# Reshaping a minibinder against an anaerobic ribonucleotide reductase activating protein

The starting design was a 72-residue minibinder that lay against a loop-rich face of its target, a bacterial anaerobic ribonucleoside-triphosphate reductase activating protein. Every structure and effect described here was computed, by comparing predicted interfaces, and none was measured.

Target sequence: MRPTVIIGGVQWTTLLDYPERIAATLFTAGCNFRCPFCHNPELVLPELVSNASKRLDDAFFAQLEDRMGFLDGVVISGGEPALQADLVVILERIKRLGFLIKLDTNGSQPDVILDVLERGLVDFIAMDVKAPVNSYDHLAGVAVDVSAIKRSMSLIMRLADDYEFRTTAAPGLSMADLLEIGTWLDGAGAYWLQEFQAPACKALVDMRCTEQPVLTTNDLEAVWLKLRDRFPIGGVRC

Starting binder: MTIEELIENYLVLISPDMSDEEALEVLEKLYERIKNSGMPTVIIIQGKGLAIAPDGEAYLTDDPEKLAEFLE

This is the structural model for those sequences.
């Protein structure tokens, strides 16, 4: 039986996507957000998704099996993995092969997050927190149920074995906005501010966002100095 | 190429995202796994592919055809 999970690609070796691990990253295709600053329009915009994506197949699992003892884990990322109806099925197959699993999510699907956490399928979960409550729609590019975001944050803090929250300092976010997000995340074990990287050759979902100001590394360090006592683990990522 | 030469040539490309100690440890771990498994490996660093062969030869390229050829 072949589960239905639509992917845009695989990065077979990463030193960065799973903290302290050598991993592969599986990029699922399809997202319910339209963040203007997203670097992966081919995983988000419907016409690009249909051109660039394929159904996950047994060749992927054979290649994973060949990498037992070489890879520590698999990162499930992309658009939004929680939209894939058979996510649990592929996580179970990956776990059966003996790999650690990190899940990246935008937090919009708390019932899926609860299900994978209760099943013990995810060893590490990273959730993006895109914006303060009042500007979430703007940064997500769609109407967002912020109560779902808040519920996902709570579920992760209570149930995940290991986790982090992260915010990309997207164009148009101010230092005050980042402080507000940090206050909202009070009690979390880990929080990272991620520097926005302007693309050289690759398009964003909406390039017009680059007309807005971008916080500097020094700005992010200053924000982090004010937040650091709230979070045991965290900092600024370039 | 020795692990020392790999570190000297490529550590700075990895270390912006982790401490020098972390980057050194993960590079050493990767290098040992490549040699023991015989698996040619590509990692992406700052938009380029670092290709590492099981015999210890390594190179950096942004040419996707060279990276595909290297992996098979």
């Amino acid at each position: 039986m072949r589960p239905t999970v639509i992917i845009g690609g695989v990065q077979w070796t990463t030193l960065l996507d799973y903290p302290e691990r050598i991993a592969a990253t599986l990029f699922t295709a399809g997202c319910n957000f339209r963040c203007p600053f997203c670097h992966n329009p081919e995983l988000v915009l419907p016409e690009l998704v249909s051109n660039a994506s394929k159904r996950l197949d047994d060749a992927f699992f054979a290649q994973l099996e060949d990498r037992m003892g070489f890879l520590d884990g698999v990162v499930i990322s992309g658009g939004e993995p929680a939209l894939q109806a058979d996510l649990v099925v592929i996580l179970e197959r990956i776990k059966r092969l003996g790999f650690l699993i990190k899940l990246d999510t935008n937090g919009s699907q708390p019932d899926v997050i609860l299900d994978v956490l209760e099943r013990g399928l995810v060893d590490f979960i990273a959730m993006d927190v895109k914006a303060p409550v009042n500007s979430y729609d703007h940064l997500a590019g769609v109407a967002v149920d912020v109560s779902a975001i808040k519920r996902s944050m709570s579920l992760i803090m209570r149930l995940a074995d290991d986790y982090e929250f992260r915010t990309t300092a997207a164009p148009g976010l101010s230092m005050a906005d980042l402080l507000e997000i940090g206050t909202w995340l009070d009690g979390a074990g880990a929080y990272w501010l991620q520097e926005f990287q302007a693309p050289a050759c690759k398009a964003l979902v909406d390039m017009r966002c680059t007309e807005q100001p971008v916080l500097t590394t020094n700005d992010l360090e200053a924000v982090w100095l004010k937040l650091r006592d709230r979070f045991p683990i965290g900092g600024v990522r370039c | 190429m020795t692990i020392e030469e790999l570190i000297e040539n490529y550590l700075v490309l990895i270390s912006p995202d982790m401490s020098d100690e972390e980057a050194l440890e993960v590079l050493e771990k990767l290098y040992e796994r490549i040699k023991n498994s015989g698996m040619p490996t590509v990692i992406i660093i700052q938009g380029k592919g670092l290709a590492i062969a099981p015999d210890g030869e390594a190179y950096l390229t942004d040419d996707p055809e060279k990276l595909a050829e290297f992996l098979e």

The binder's second helix set Val26, Lys29, Leu30, Arg33 and Ile34 against a hydrophobic patch formed by target Leu15, Ile22 and Phe70. Next to that helix, binder Met39 reached from a loop to target Arg67 and Phe70, while Thr41 and Ile43 of the binder's first strand covered target Thr13. Asp17, in the binder's first helix, rested on target Leu16.

## The second helix and the hydrophobic patch

The first variant combined Leu30Val with Phe70Leu. Binder Leu30 had nestled against target Leu15, Ile22 and Phe70, whereas the binder's own Phe70, in its third helix, had no consistent contact with the target. The predicted verdict was strongly destabilizing for binding, and the complex could no longer be placed reliably. Valine is shorter than leucine and less comfortable in a helix, so it may have underfilled the patch, although the other edit could have disturbed the fold.

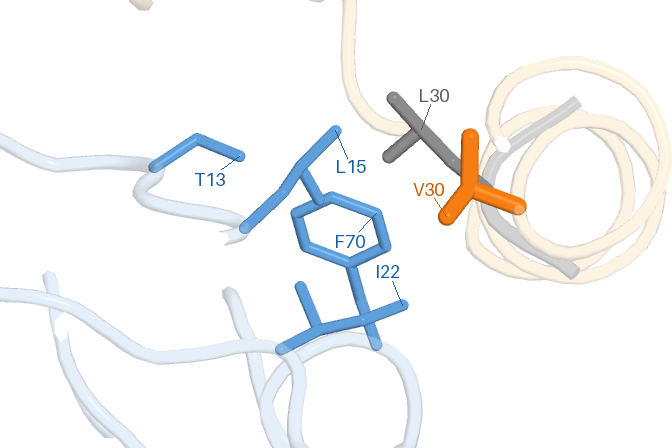
Leu30Val beside target Thr13, Leu15, Ile22 and Phe70, with the old side chain in gray, the new one in orange and the target's residues in blue. The close-ups each come from a single predicted structure, whose polar contacts are dashed; the text goes by what most predictions agree on, which may be fewer bonds.

The next variant took Leu30Val together with Glu8Gln and Leu11Gly, at first-helix positions that had not engaged the target. The computed outcome for engagement was a large loss against the starting design, with no trustworthy binding arrangement. The shortened side chain at 30 was again a suspect, but glycine could also have loosened the first helix.

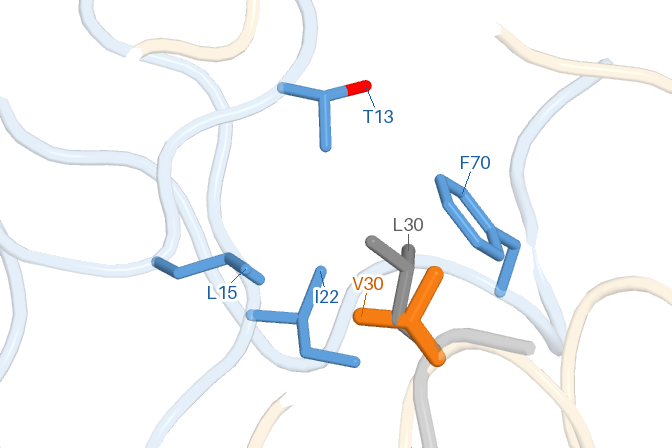
Leu30Val with target Thr13, Leu15, Ile22 and Phe70.

Val26Tyr, Leu30Gln and Ile43Leu then altered binder residues that all touched target Leu15, with Ile43 also covering target Thr13. All told, this variant was predicted to bind much more weakly, and its placement was uncertain. A bulky ring at 26, a polar amide at 30 or different branching at 43 could each have spoiled the close fit around that leucine.

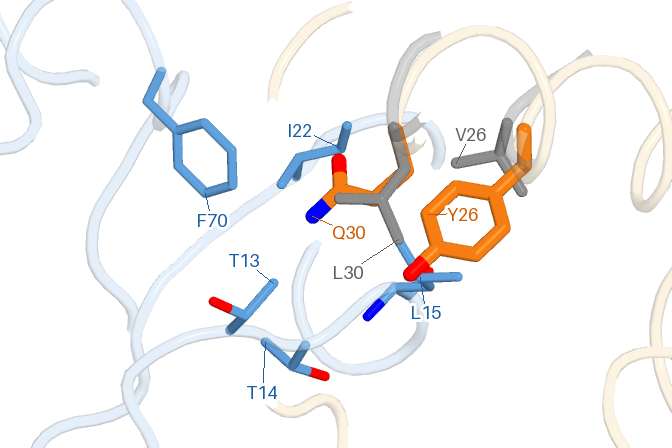
Val26Tyr and Leu30Gln, with the variant laid onto the earlier design's pose, near target Thr13, Thr14, Leu15, Ile22 and Phe70.

## The rim near target Leu16 and Glu20

Asp17Asn, Glu22Ala and Leu27Phe came together. Binder Asp17 had leaned on target Leu16, Glu22 had sat close to the like-charged target Glu20, and Leu27 had only grazed target Leu15. The model marked this as probably a better binder, by a clear margin, and it became the best design so far.

Ala22 now packed against target Glu20, Asn17 brushed target Leu16, Arg237 and Cys238, and Phe27 still only grazed target Leu15. Relief of the repulsion between the glutamates is a plausible explanation, as is removal of a charge beside a leucine, but the edits were not separated. All three were carried forward.

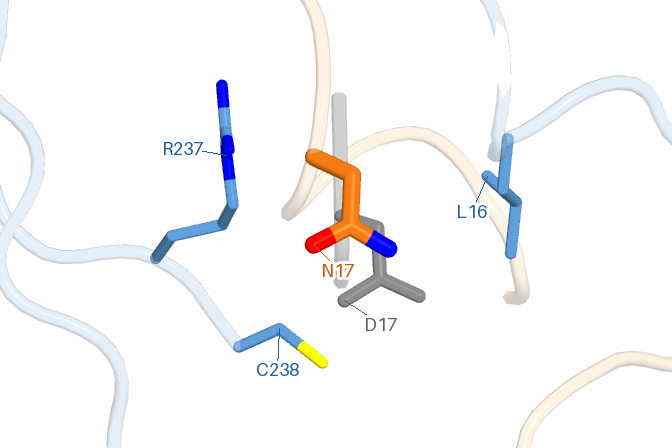
Asp17Asn with target Leu16, Arg237 and Cys238.

## The helices and the first strand

On this new background, Leu11Gly was paired with Leu30Val, changing one binder leucine that lay away from the target and another that sat on the hydrophobic patch. The pair seemed, in the prediction, to diminish affinity greatly, and no dependable pose emerged. The rim edits evidently could not compensate, whether the trouble lay in lost packing at 30 or in a weakened first helix.

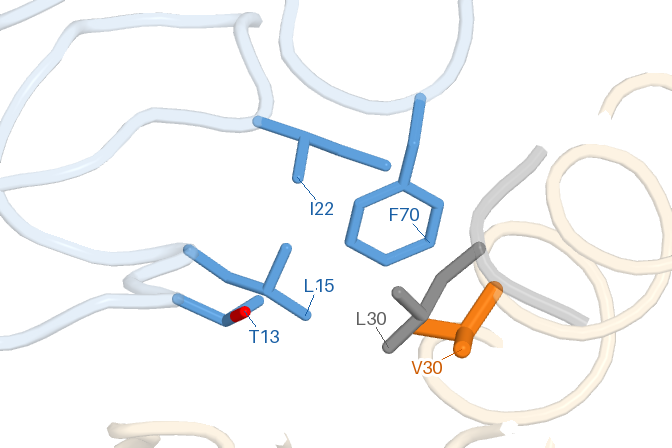
Leu30Val among target Thr13, Leu15, Ile22 and Phe70.

Another variant carried Asn17Ile, Val42Tyr and Ile43Asn. Binder Asn17 had made only glancing contacts, Val42 had a backbone hydrogen bond to target Gln11, and Ile43 lay on target Thr13 and Leu15. Predicted affinity fell sharply relative to the best design so far, and the binder had no well-defined position. Asparagine at 43 would put a polar group against a leucine, and tyrosine at 42 might have displaced the strand, though neither idea was tested alone.

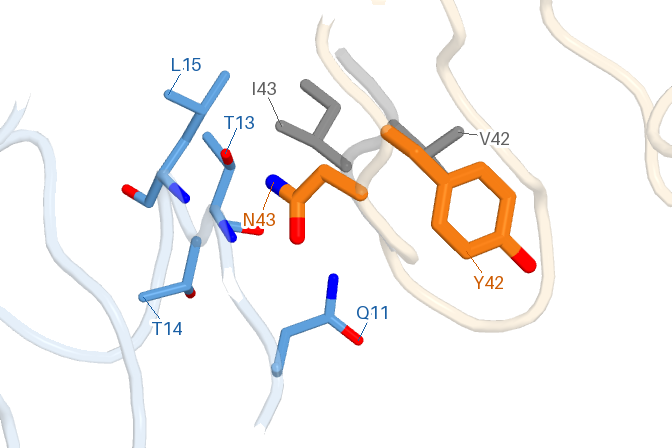
Ile43Asn and Val42Tyr with target Gln11, Thr13, Thr14 and Leu15.

Lys29Ala and Arg33Met were tried with Ile43Val, which trimmed the strand residue over target Thr13 and Leu15. Binder Lys29 had rested on target Ile22. Arg33 had packed on target Ile22 and Phe70, hydrogen-bonded to the Phe70 backbone and formed a salt bridge with target Asp72. The computed verdict was heavily destabilizing for binding, with no credible pose. Methionine can mimic the greasy stem of arginine but not its charged, hydrogen-bonding tip, so a polar anchor was probably lost just as the packing nearby was thinned.

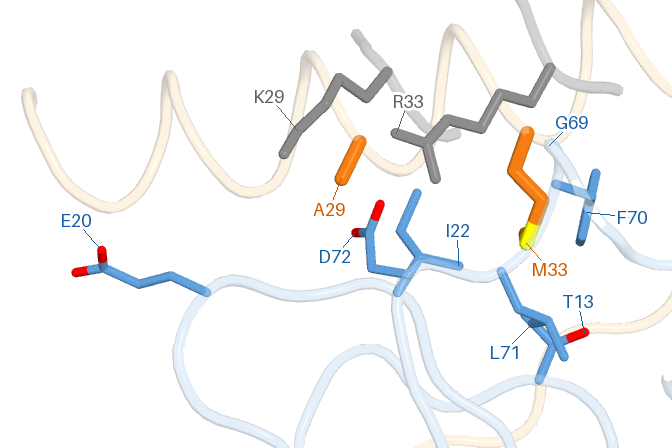
Arg33Met and Lys29Ala, with the variant laid onto the earlier design's pose, near target Thr13, Glu20, Ile22, Gly69, Phe70, Leu71 and Asp72.

## The edges near target Gln11, Cys238 and Arg67

Asn17Tyr and Ile44Tyr changed binder residues that had only skimmed the surface, Asn17 at target Leu16, Arg237 and Cys238, and Ile44 at target Gln11, Thr13 and Leu16. The predicted outcome for engagement was a large improvement, and this became the best design so far.

Tyr17 packed on target Leu16 and Cys238, and Tyr44 on target Gln11. In addition, binder Tyr10 settled onto target Leu15 and binder Pro16 onto target Cys238. The rings probably bridged gaps that the smaller side chains could not, offering broad faces for packing and hydroxyls tolerant of an exposed edge. The gain belonged to the pair, and both tyrosines were kept in the design used for further edits.

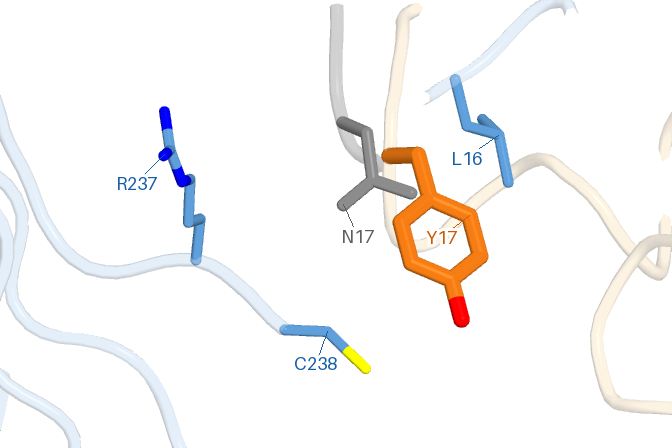
Asn17Tyr with target Leu16, Arg237 and Cys238.

Tyr17Asp, Met39Asp and Ile43Val followed. In the binder, Tyr17 had spanned target Leu16 and Cys238, Met39 had lain along target Arg67, and Ile43 had covered target Thr13 and Leu15. Overall, the variant was expected to bind far more weakly.

Asp17 retained target Leu16 but lost Cys238, and Asp39 found no stable partner, despite a charge complementary to the arginine. Val43 kept its contacts. Elsewhere, binder Tyr10, Lys29 and Thr41 slipped off target Leu15, Ile22 and Thr13, respectively. Binder Ala22 and Val26 gained packing on target Glu20, but Lys29 came near the like-charged target Arg21. The short acids probably could not replace the packing of the larger side chains.

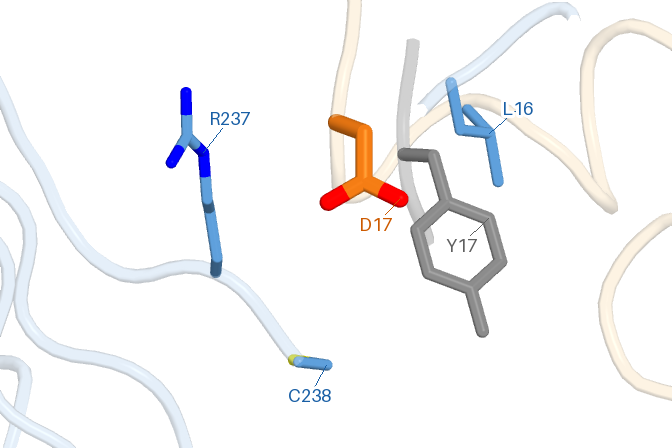
Tyr17Asp with target Leu16, Arg237 and Cys238.

Tyr17Asp, Leu30Val and Tyr44Ile restored the starting residues at the binder's contacts with target Cys238 and Gln11 and shortened the leucine on the patch. This was very likely a much worse binder by the model's reckoning, and it could not be docked convincingly. Both tyrosines were gone, but the starting design had held a pose without them, which added to the suspicion on Val30.

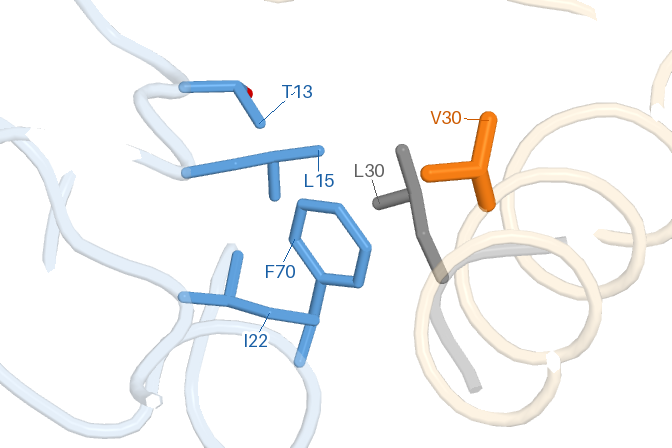
Leu30Val facing target Thr13, Leu15, Ile22 and Phe70.

Ile34His, Asn36Ser and Met39Asn altered the end of the binder's second helix and the following loop. Ile34 had touched target Phe70 and Met39 target Arg67, while Asn36 had no regular partner. The edits appeared to diminish modelled affinity greatly.

None of the new residues held on to the target, and the pose shifted. Binder Tyr17 gained a backbone-to-backbone hydrogen bond with target Glu20 and packing on Arg237, and binder Met18 met target Leu15. However, binder Tyr10, Ile14 and Pro16 left target Leu15, Leu16 and Cys238, respectively. Polar replacements at 34 and 39 probably released that end of the interface and let the binder move.

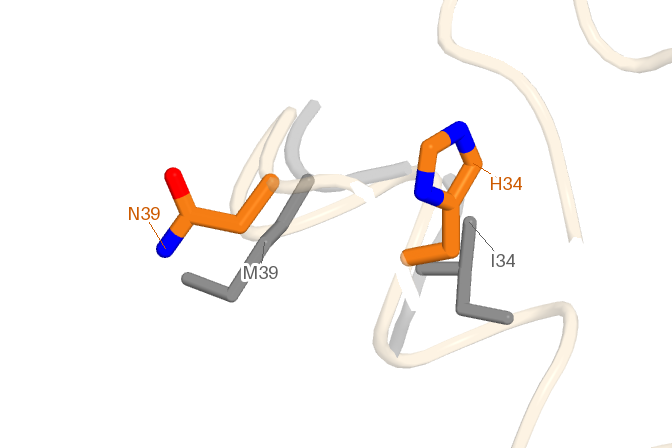
Met39Asn and Ile34His, with the old binder laid onto the new pose and no target residue close enough to be drawn.

## Around target Leu15 and Leu16

Met18Gly was combined with Tyr44Phe. Binder Met18, in the loop after the first helix, had lightly touched target Leu15 and Leu16, and Tyr44 had packed on target Gln11. Computed affinity decreased steeply against the best design so far.

Phe44 still lay on target Gln11, but Gly18 made no lasting contact. Binder Pro16 and Tyr17 both lost target Cys238 and binder Thr41 lost target Phe70, although Val26 gained target Glu20. A more flexible loop may have unsettled the neighbouring residues, though a role for the missing hydroxyl at 44 could not be excluded.

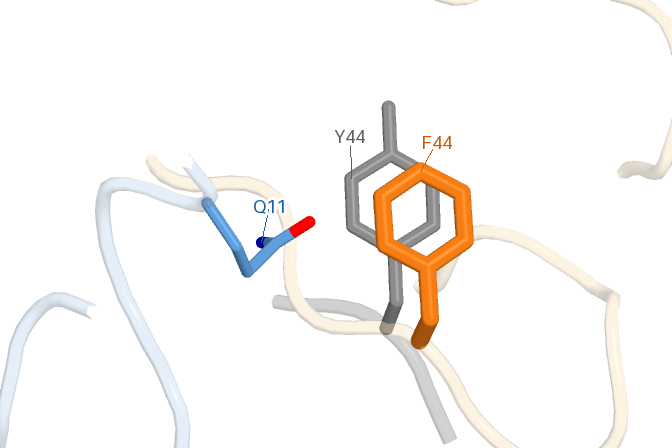
Tyr44Phe with target Gln11.

Met18Leu and Val26Pro changed the same loop residue along with the binder valine that rested on target Leu15. The predicted verdict was destabilizing for binding, a plain loss rather than a large one. Leu18 packed on target Leu16 and binder Leu30 gained target Thr13, but Pro26 only skimmed target Leu15 and binder Ile43 lost it. Proline lacks the backbone NH that a helix needs, so it may have distorted the packing around that leucine.

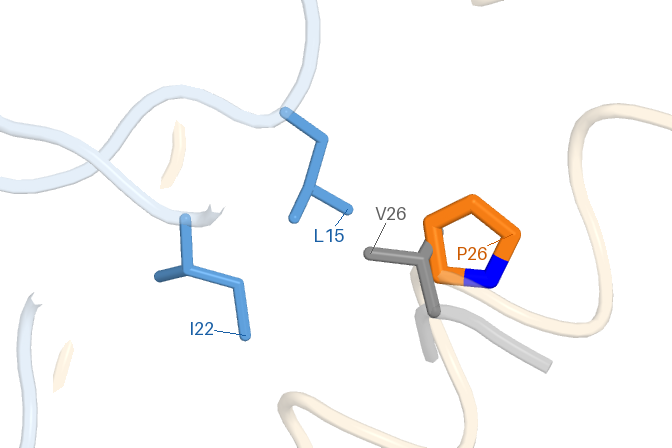
Val26Pro with target Leu15 and Ile22.

Tyr10Leu and Pro16Asn replaced the binder's first-helix residues lying on target Leu15 and Cys238, respectively. The modelled outcome for engagement was a large loss. Both new residues kept those partners, and the only contact to disappear was that of binder Tyr17 with target Cys238. Proline's rigidity may have helped position the tyrosine, but the contacts did not explain so large a drop.

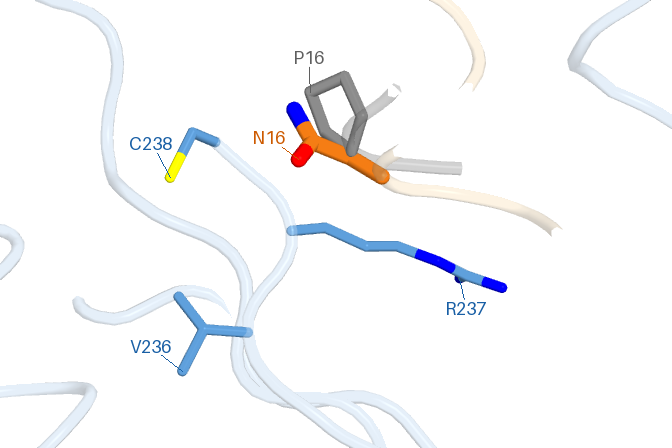
Pro16Asn, with the old binder laid onto the new pose, near target Val236, Arg237 and Cys238.

Pro16Lys and Leu30Glu introduced charges where the binder had met target Cys238 and the hydrophobic patch, respectively. Taken together, they were predicted to make binding much weaker, and no reliable pose remained. Burying a carboxylate among target Leu15, Ile22 and Phe70 should be costly, although losing the proline may also have contributed.

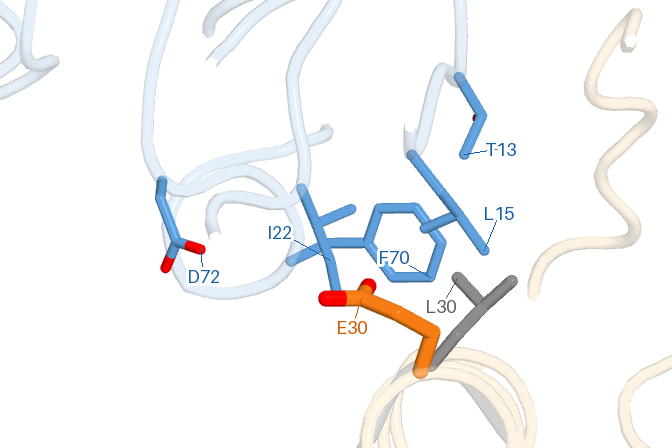
Leu30Glu, with the variant laid onto the earlier design's pose, near target Thr13, Leu15, Ile22, Phe70 and Asp72.

## The whole interface

The best design overall came from the Asn17Tyr and Ile44Tyr variant, and it differed from the start by Asp17Tyr, Glu22Ala, Leu27Phe and Ile44Tyr. Its interface was confidently modelled, and it was predicted to bind far better than the starting design.

Final binder: MTIEELIENYLVLISPYMSDEAALEVFEKLYERIKNSGMPTVIYIQGKGLAIAPDGEAYLTDDPEKLAEFLE

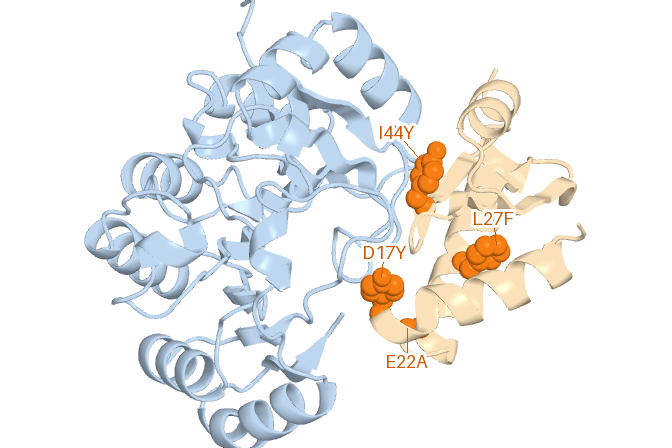
The whole final complex, with the target in pale blue, the binder in pale orange and the side chains that differ from the start as orange spheres.

The predictions favored a closely fitted hydrophobic centre over target Thr13, Leu15, Ile22 and Phe70, supplied by binder Leu30 and Ile43 with Val26, Ile34 and Thr41 around them. They favored long side chains beside it: Lys29 on target Ile22, Met39 along target Arg67, and Arg33 reaching target Asp72 and the Phe70 backbone. At the edges, the preference was for tyrosines at binder positions 17 and 44, covering target Leu16, Cys238 and Gln11, and for a small, uncharged residue at 22 opposite target Glu20. Binder Tyr10 on target Leu15, Pro16 on target Cys238, and Ile14 and Ile45 on target Leu16 completed the surface.

Because edits always came in groups, the cautions apply to combinations more firmly than to single residues. Every variant that changed binder Leu30 or Ile43 was predicted to be far worse, even with a conservative replacement. The predictions also argued against polar residues at 34 and 39, removal of the charge at 33, replacement of Pro16, glycine at 11 or 18, and proline within the second helix. They favored keeping the centre intact and adding aromatic surface where the rim made only light contact.